# Substitutions in a minibinder directed at TsaE

An exposed phenylalanine, on a loop leading into a β-strand, marks the site addressed here on the tRNA threonylcarbamoyladenosine biosynthesis protein TsaE. All structures and effects on binding described below are computed, not measured.

Target sequence: MISKSVEETKKIARDFAKSVAPVAAPGASAGHATIIALRGDLGSGKTTFAKSFAEAIGLSPDDVTSPTFVIEKRFDIGDHAHFRRFIHIDAYRLEKPEEIERLGWRETSADPANLILVEWPENLGAALPEDAIRISFKFIDENTREIVFN

Starting minibinder, 86 residues: NKEKLEKEAKEFAKQYKKKYEKELKEAKDEGEKKEIKEMYKSNIKNFSGIVINFGRNQTVIFKPDDSPEVKEFLKLLLEEFKKIIQ

Backbone model:
């Protein structure tokens, strides 16, 4: 889809946040975390989307900031219809997938009460589940971004 | 660069202080205020590495490596945290 403004990107994020629910499929094993993987270069609208998504699930804009050496922030979202915890991971500074495993990624990604938003998912390698919801952001021009749900 | 790391540690510590002050303001009574203060004090006292409880409902996790840059940032951050409580 095409976004022609920051406000359209915010609306897309809010609408997606309202639709997100635990991943479950017939024949699947027990539930696991819902993982949203954001790919895109600097200026692609990814950060605007992430902030508006987090706000739509009940977080303050001040809670969603650019981390320095912060890899992960965990938030209790007790009033959400489906999830108990929101987890924001910025993998930009991760050099090896083993680093996220040292932080308990196996347990975190297996918990169906978790809603996880991952920036720079490329740096997780095989640790990113195949059924993660992948959203790609592309800069088109000054006012236009392309947002693709895969 | 040490000056960049110092600035970043101070900026992050400001976020931590803002959350502390907000939780104190929203506390129901003096008993809850005391609990919040002790929790923040304990969080800072026990911070020696990668994980810090960031108030009552948030946890922050830092890059898990031994690079001199990460070590220096965490050291500077701890110094700033100590100023918030005592």

The binder's second strand and flanking loops form backbone hydrogen bonds with the target from Phe69 to Asp76, while its first and third helices lie against target Thr68, Phe69 and Val70. Each variant carries binder substitutions made in the current lead, initially the starting design, and is compared with that lead.

## 1. K4A

Binder Lys4, in helix 1, has no persistent target contact. Alanine gives a predicted gain and is carried forward. It makes no lasting contact either, so the interface does not explain the improvement.

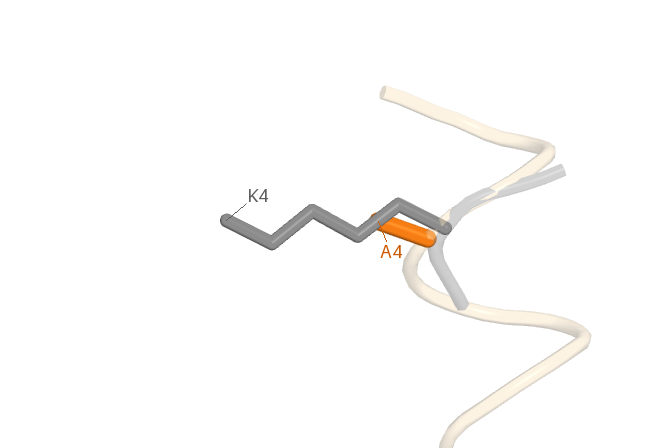
K4A, with the old side chain gray and the new one orange; target residues, blue in other close-ups, are too distant to appear. These views use one predicted model apiece and draw its polar contacts as dashes; only those that persist from model to model count as bonds in the text.

## 2. I61Y

Binder Ile61, in strand 2, pairs with the backbone of target Ile71 and Glu72 and rests against target Glu72, Arg74 and Leu103. The tyrosine variant is far inferior by the score. No reliable binding mode emerges, perhaps because the ring does not fit these surroundings.

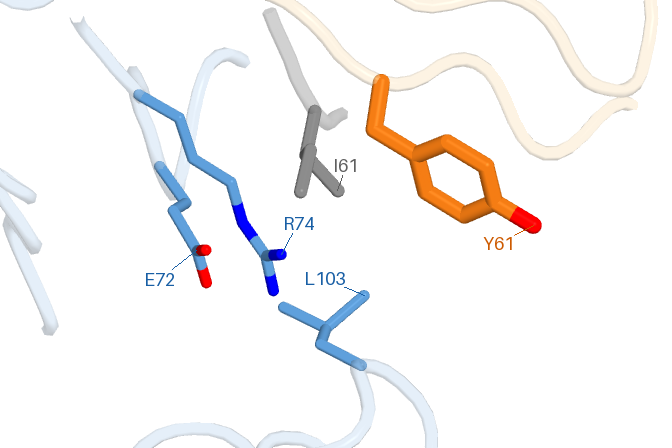
I61Y overlaid on the earlier pose, with target Glu72, Arg74 and Leu103.

## 3. L5F, K63E, E69D

Binder Leu5 and Glu69 both touch target Phe69. The binder's loop residue Lys63 lies along target Ile71 and Arg93 and forms a salt bridge with target Glu99. The predicted loss is large, and the binder cannot be placed with confidence. Charge reversal beside that glutamate is a plausible cause, though it is not isolated.

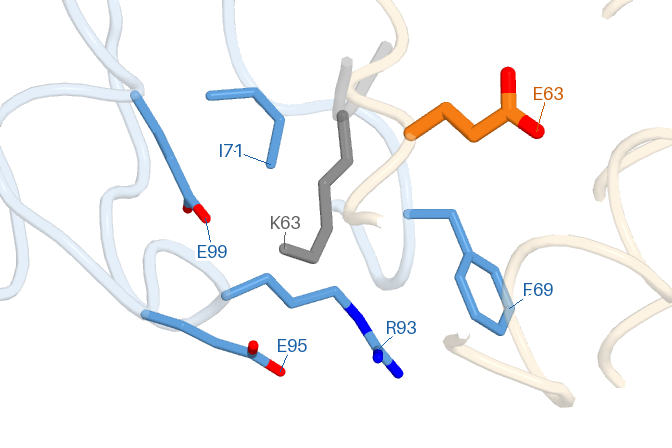
K63E with target Phe69, Ile71, Arg93, Glu95 and Glu99.

## 4. I50L, F62L, F73L

Binder Ile50 grazes target Leu103, binder Phe62 covers target Phe69 and Val70, and binder Phe73 also meets target Phe69. Three leucines bring a large predicted loss, leaving the complex poorly defined. Removing two aromatic neighbours of the target phenylalanine may loosen the packing around it.

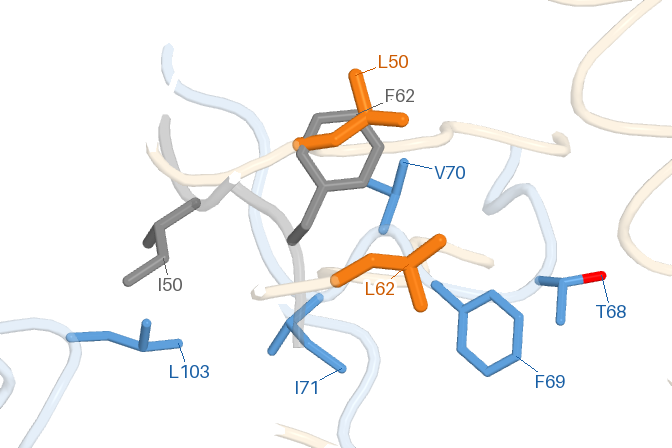
F62L and I50L overlaid on the earlier pose, near target Phe69, Val70 and Leu103.

## 5. F73V

Binder Phe73 reaches target Phe69 from helix 3. Valine alone makes the design far inferior by the score, with no dependable docking. The small β-branched residue may leave a cavity at the interface or destabilize the helix.

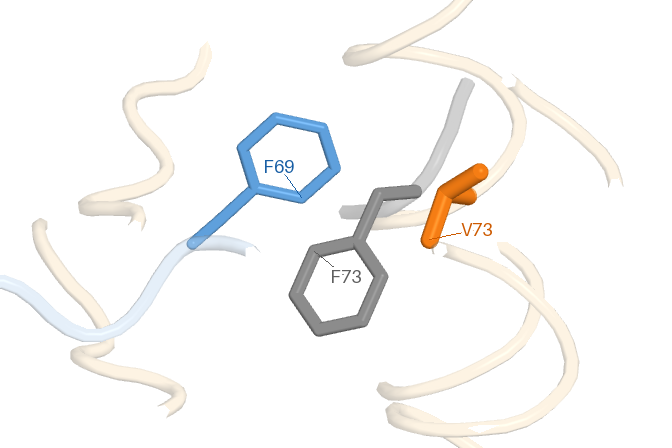
F73V overlaid on the earlier pose, beside target Phe69.

## 6. P64E

Binder Pro64, in the loop after strand 2, contacts target Arg102 and Leu103, and its backbone hydrogen-bonds to that arginine. The result is a predicted loss. Glutamate keeps none of these contacts, and binder Glu8 loses its bond to the target Thr68 backbone. Proline probably supplies both nonpolar surface and loop rigidity.

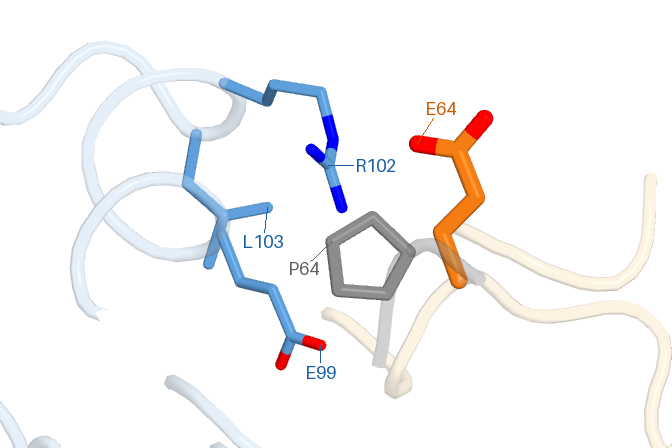
P64E with target Glu99, Arg102 and Leu103.

## 7. R56K, T59Q, F73I

Binder Arg56 brushes target Asp76, binder Thr59 pairs with the target Arg74 backbone, and binder Phe73 adjoins target Phe69. This variant is far inferior by the score, and its placement is uncertain. Given F73V, losing the ring could suffice, although the other substitutions may contribute.

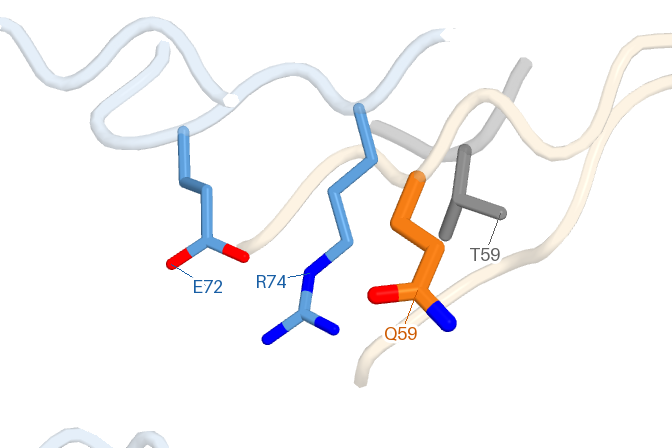
T59Q with target Glu72 and Arg74.

## 8. I61L, F62N, V70P

Binder Ile61 and Phe62 sit in the paired strand, facing target Glu72 and Phe69 respectively; binder Val70 touches that phenylalanine from helix 3. A large predicted loss follows, without a credible complex. Proline may disrupt the helix, and asparagine removes hydrophobic surface, but their effects cannot be separated.

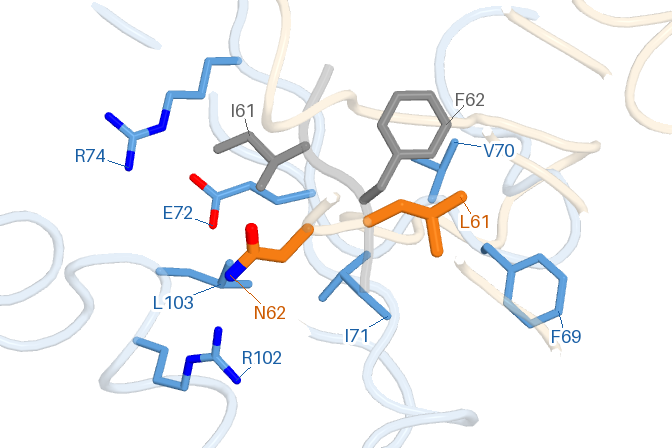
I61L and F62N overlaid on the earlier pose, near target Phe69, Val70, Glu72 and Arg74.

## 9. I50G, I61Y, K63Y

Binder Ile50 and Ile61 both border target Leu103, while binder Lys63 bridges to target Glu99. The combination is superior by the score and becomes the current lead.

Binder Tyr61 preserves the strand pairing and lies against target Glu72 and Arg74. Binder Tyr63 gives up the salt bridge but nestles among target Phe69, Val70, Ile71, Arg93 and Leu94, hydrogen-bonding to the backbone of target Asp90, Arg93 and Leu94. A ring tipped with a hydroxyl seems well suited to this mix of nonpolar surface and backbone groups. Since I61Y alone gives a large predicted loss, context matters: binder Gly50 may make room for it, or Tyr63 may compensate.

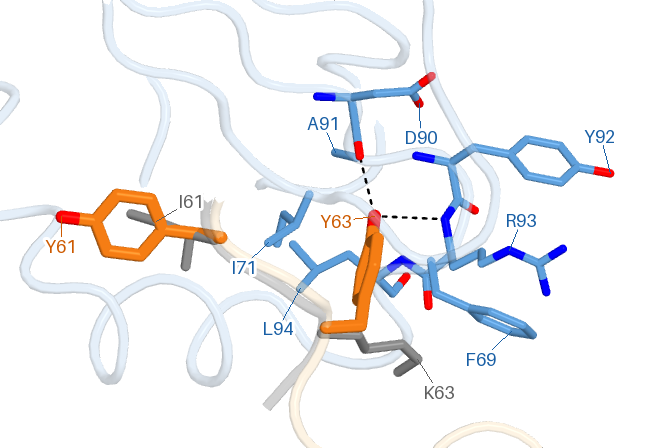
K63Y and I61Y with target Phe69, Ile71 and Asp90 through Leu94.

## 10. V51E, D66I, L76F

Binder Val51 (strand 1), Asp66 (loop) and Leu76 (helix 3) lack stable target contacts. Replacing them yields a predicted gain, and all three substitutions are retained. Binder Ile66 now meets target Phe69, as does binder Glu8, while binder Leu5, Glu69 and Phe73 no longer pack there. The new hydrophobic contact may help, but the other two substitutions could act through the fold.

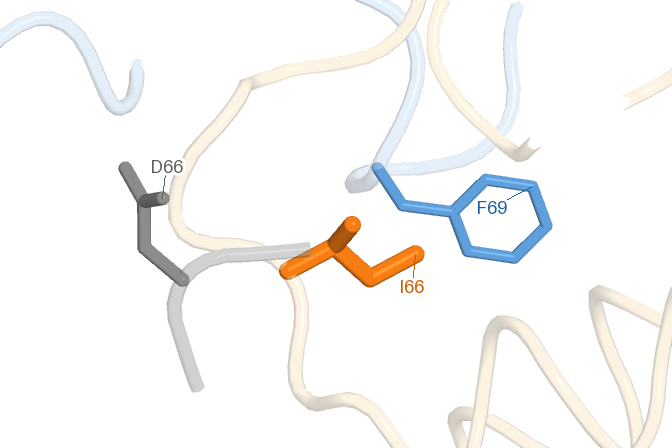
D66I beside target Phe69, with the old binder overlaid on the new pose.

## 11. Y61W

Binder Tyr61 lies across target Glu72 and Arg74. Tryptophan is far inferior by the score. Backbone pairing survives, but the side chain trades target Arg74 for Leu103, suggesting that the larger ring cannot sit as tyrosine does.

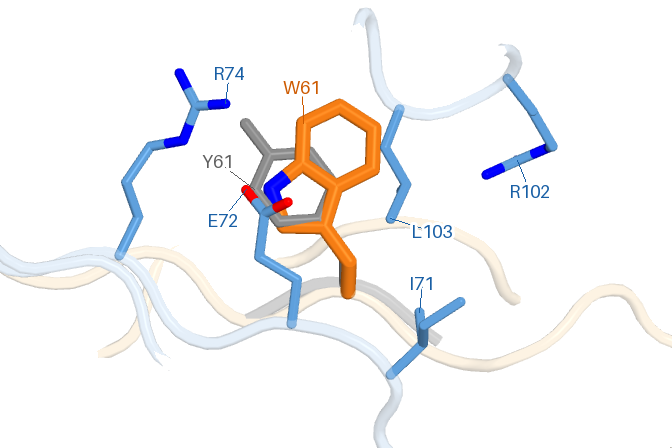
Y61W with target Ile71, Glu72, Arg74, Arg102 and Leu103.

## 12. I84L

Binder Ile84, late in helix 3, makes no sustained target contact. The score is essentially unchanged, and the current lead stands. Leucine also stays off the interface, consistent with a neutral exchange.

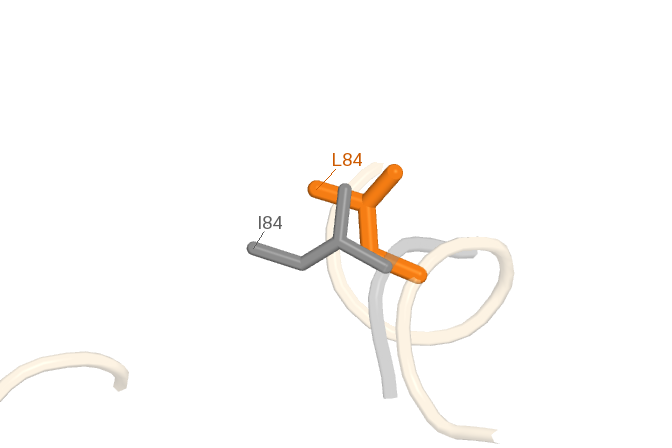
I84L, with no target residue near enough to show.

## 13. E8D

Binder Glu8, in helix 1, touches target Pro67, Thr68 and Phe69 and hydrogen-bonds to the threonine. Shortening it produces a predicted loss. Aspartate keeps the hydrogen bonds but no longer packs against target Thr68, so the extra methylene probably improves the fit.

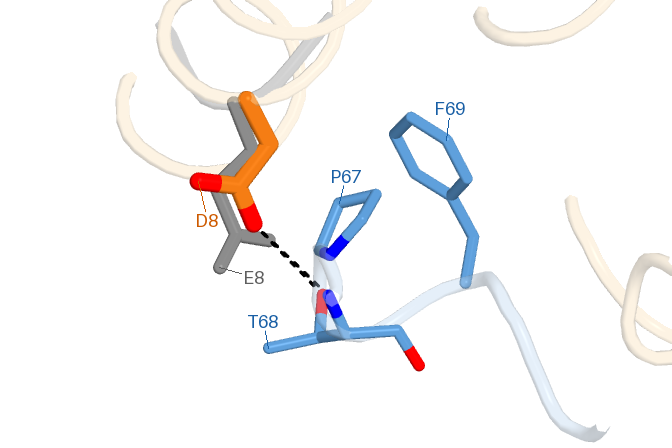
E8D with target Pro67, Thr68 and Phe69.

## 14. E8Q, Y61V, I66Q

Binder Glu8 bonds to target Thr68, binder Tyr61 covers target Glu72 and Arg74, and binder Ile66 contacts target Phe69. By the score, the variant is inferior. In the binder, Gln8 lacks the hydrogen bonds, Val61 misses the arginine and Gln66 leaves the phenylalanine. A new salt bridge from binder Glu51 to target Arg74 apparently cannot offset these changes.

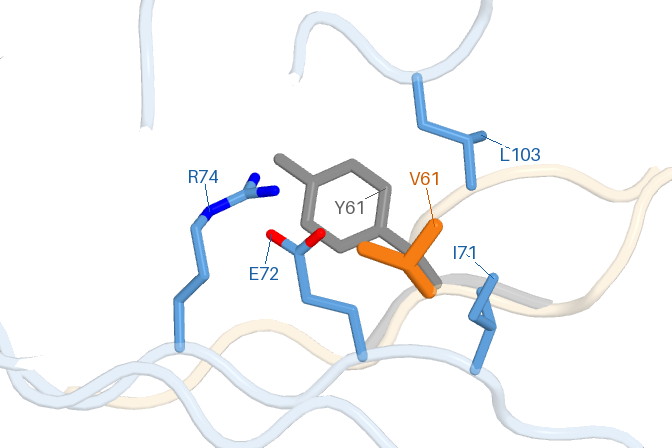
Y61V with target Ile71, Glu72, Arg74 and Leu103.

## 15. F12I, Q58Y, Y63F

Binder Phe12 touches target Pro67, binder Gln58 touches target Phe75, and binder Tyr63 bonds to the target backbone around Arg93. The predicted loss is large, with no well-defined binding mode. Deleting the tyrosine hydroxyl may matter, but either accompanying substitution could also be responsible.

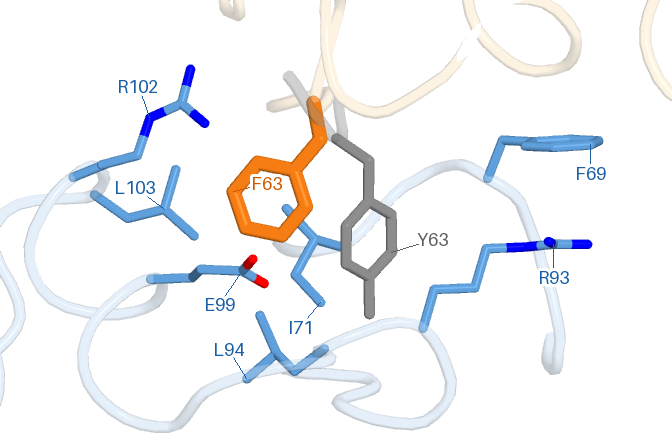
Y63F near target Phe69, Ile71, Arg93 and Leu94.

## 16. L5E

Binder Leu5, in helix 1, only skims target Thr68 and Phe69. Glutamate scores about the same and is not adopted. It forms a salt bridge with target Arg93, whose benefit may be cancelled by the cost of desolvating the charges.

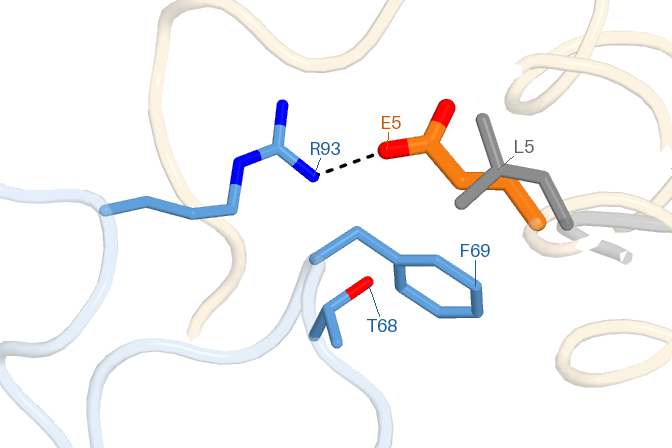
L5E with target Thr68, Phe69 and Arg93.

## 17. L5Q, F62H, D65E

Binder Leu5 is peripheral, binder Phe62 rests on target Phe69 and Val70, and binder Asp65 forms a salt bridge with target Arg93. Together the substitutions cause a large predicted loss. Binder His62 keeps its neighbours but is more polar, while binder Glu65 loses the bridge and approaches the like-charged target Glu99. Either could hurt, as could the hydrogen bonds lost by binder Glu8 and Tyr63.

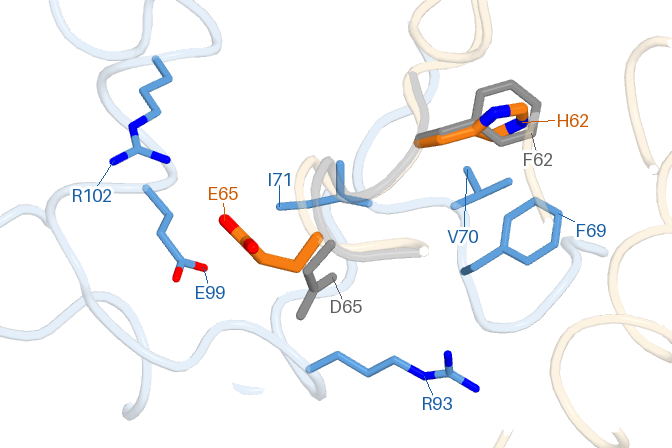
F62H and D65E near target Phe69, Val70, Arg93 and Glu99.

## 18. A9R, Y61W, F62Y

Binder Ala9 and Phe62 flank target Phe69, and binder Tyr61 contacts target Glu72 and Arg74. The variant is far inferior by the score and cannot be docked reliably. Y61W is unfavourable on its own, and the other two substitutions may crowd the target phenylalanine.

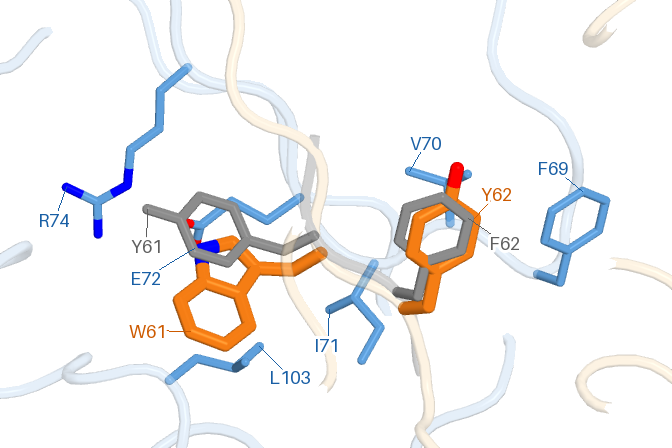
Y61W and F62Y overlaid on the earlier pose, near target Phe69, Val70, Glu72 and Arg74.

## The final design and what the target favours

Variant 10 is the best overall, carrying K4A, I50G, V51E, I61Y, K63Y, D66I and L76F. It is far superior to the start by the score, with a confidently predicted interface.

Final sequence: NKEALEKEAKEFAKQYKKKYEKELKEAKDEGEKKEIKEMYKSNIKNFSGGEINFGRNQTVYFYPDISPEVKEFLKFLLEEFKKIIQ

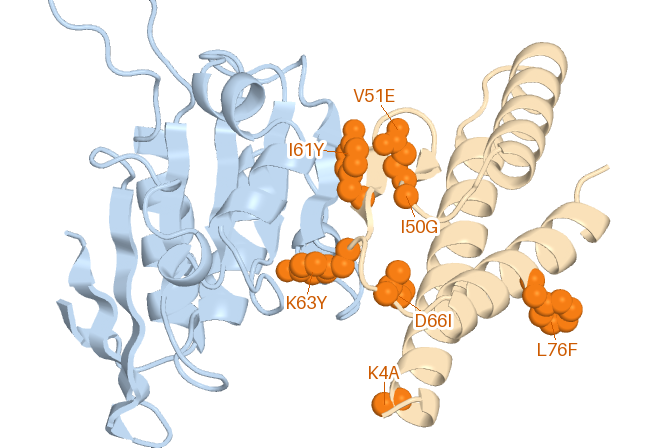
The final complex, with the target pale blue, the binder pale orange and side chains that differ from the start as orange spheres.

The predictions favour a binder whose residues 57 to 63 pair with the target backbone from Phe69 to Asp76. Around target Phe69 they favour nonpolar binder side chains: Ala9, Phe62, Ile66 and Val70. Binder Phe73 also seems worth keeping, although its direct contact is absent from the final model. Tyrosine is favoured at binder position 63, where it reaches the target backbone around Arg93, and glutamate at position 8, against target Thr68.

Binder position 61 accepts tyrosine in the company of Gly50 and Tyr63, but not as a lone substitution. The predictions disfavour tryptophan there, as well as binder Asp8, Glu64 and Val73. Combined substitutions suggest, less firmly, avoiding polar replacements for binder Phe62 and acidic side chains near target Glu99.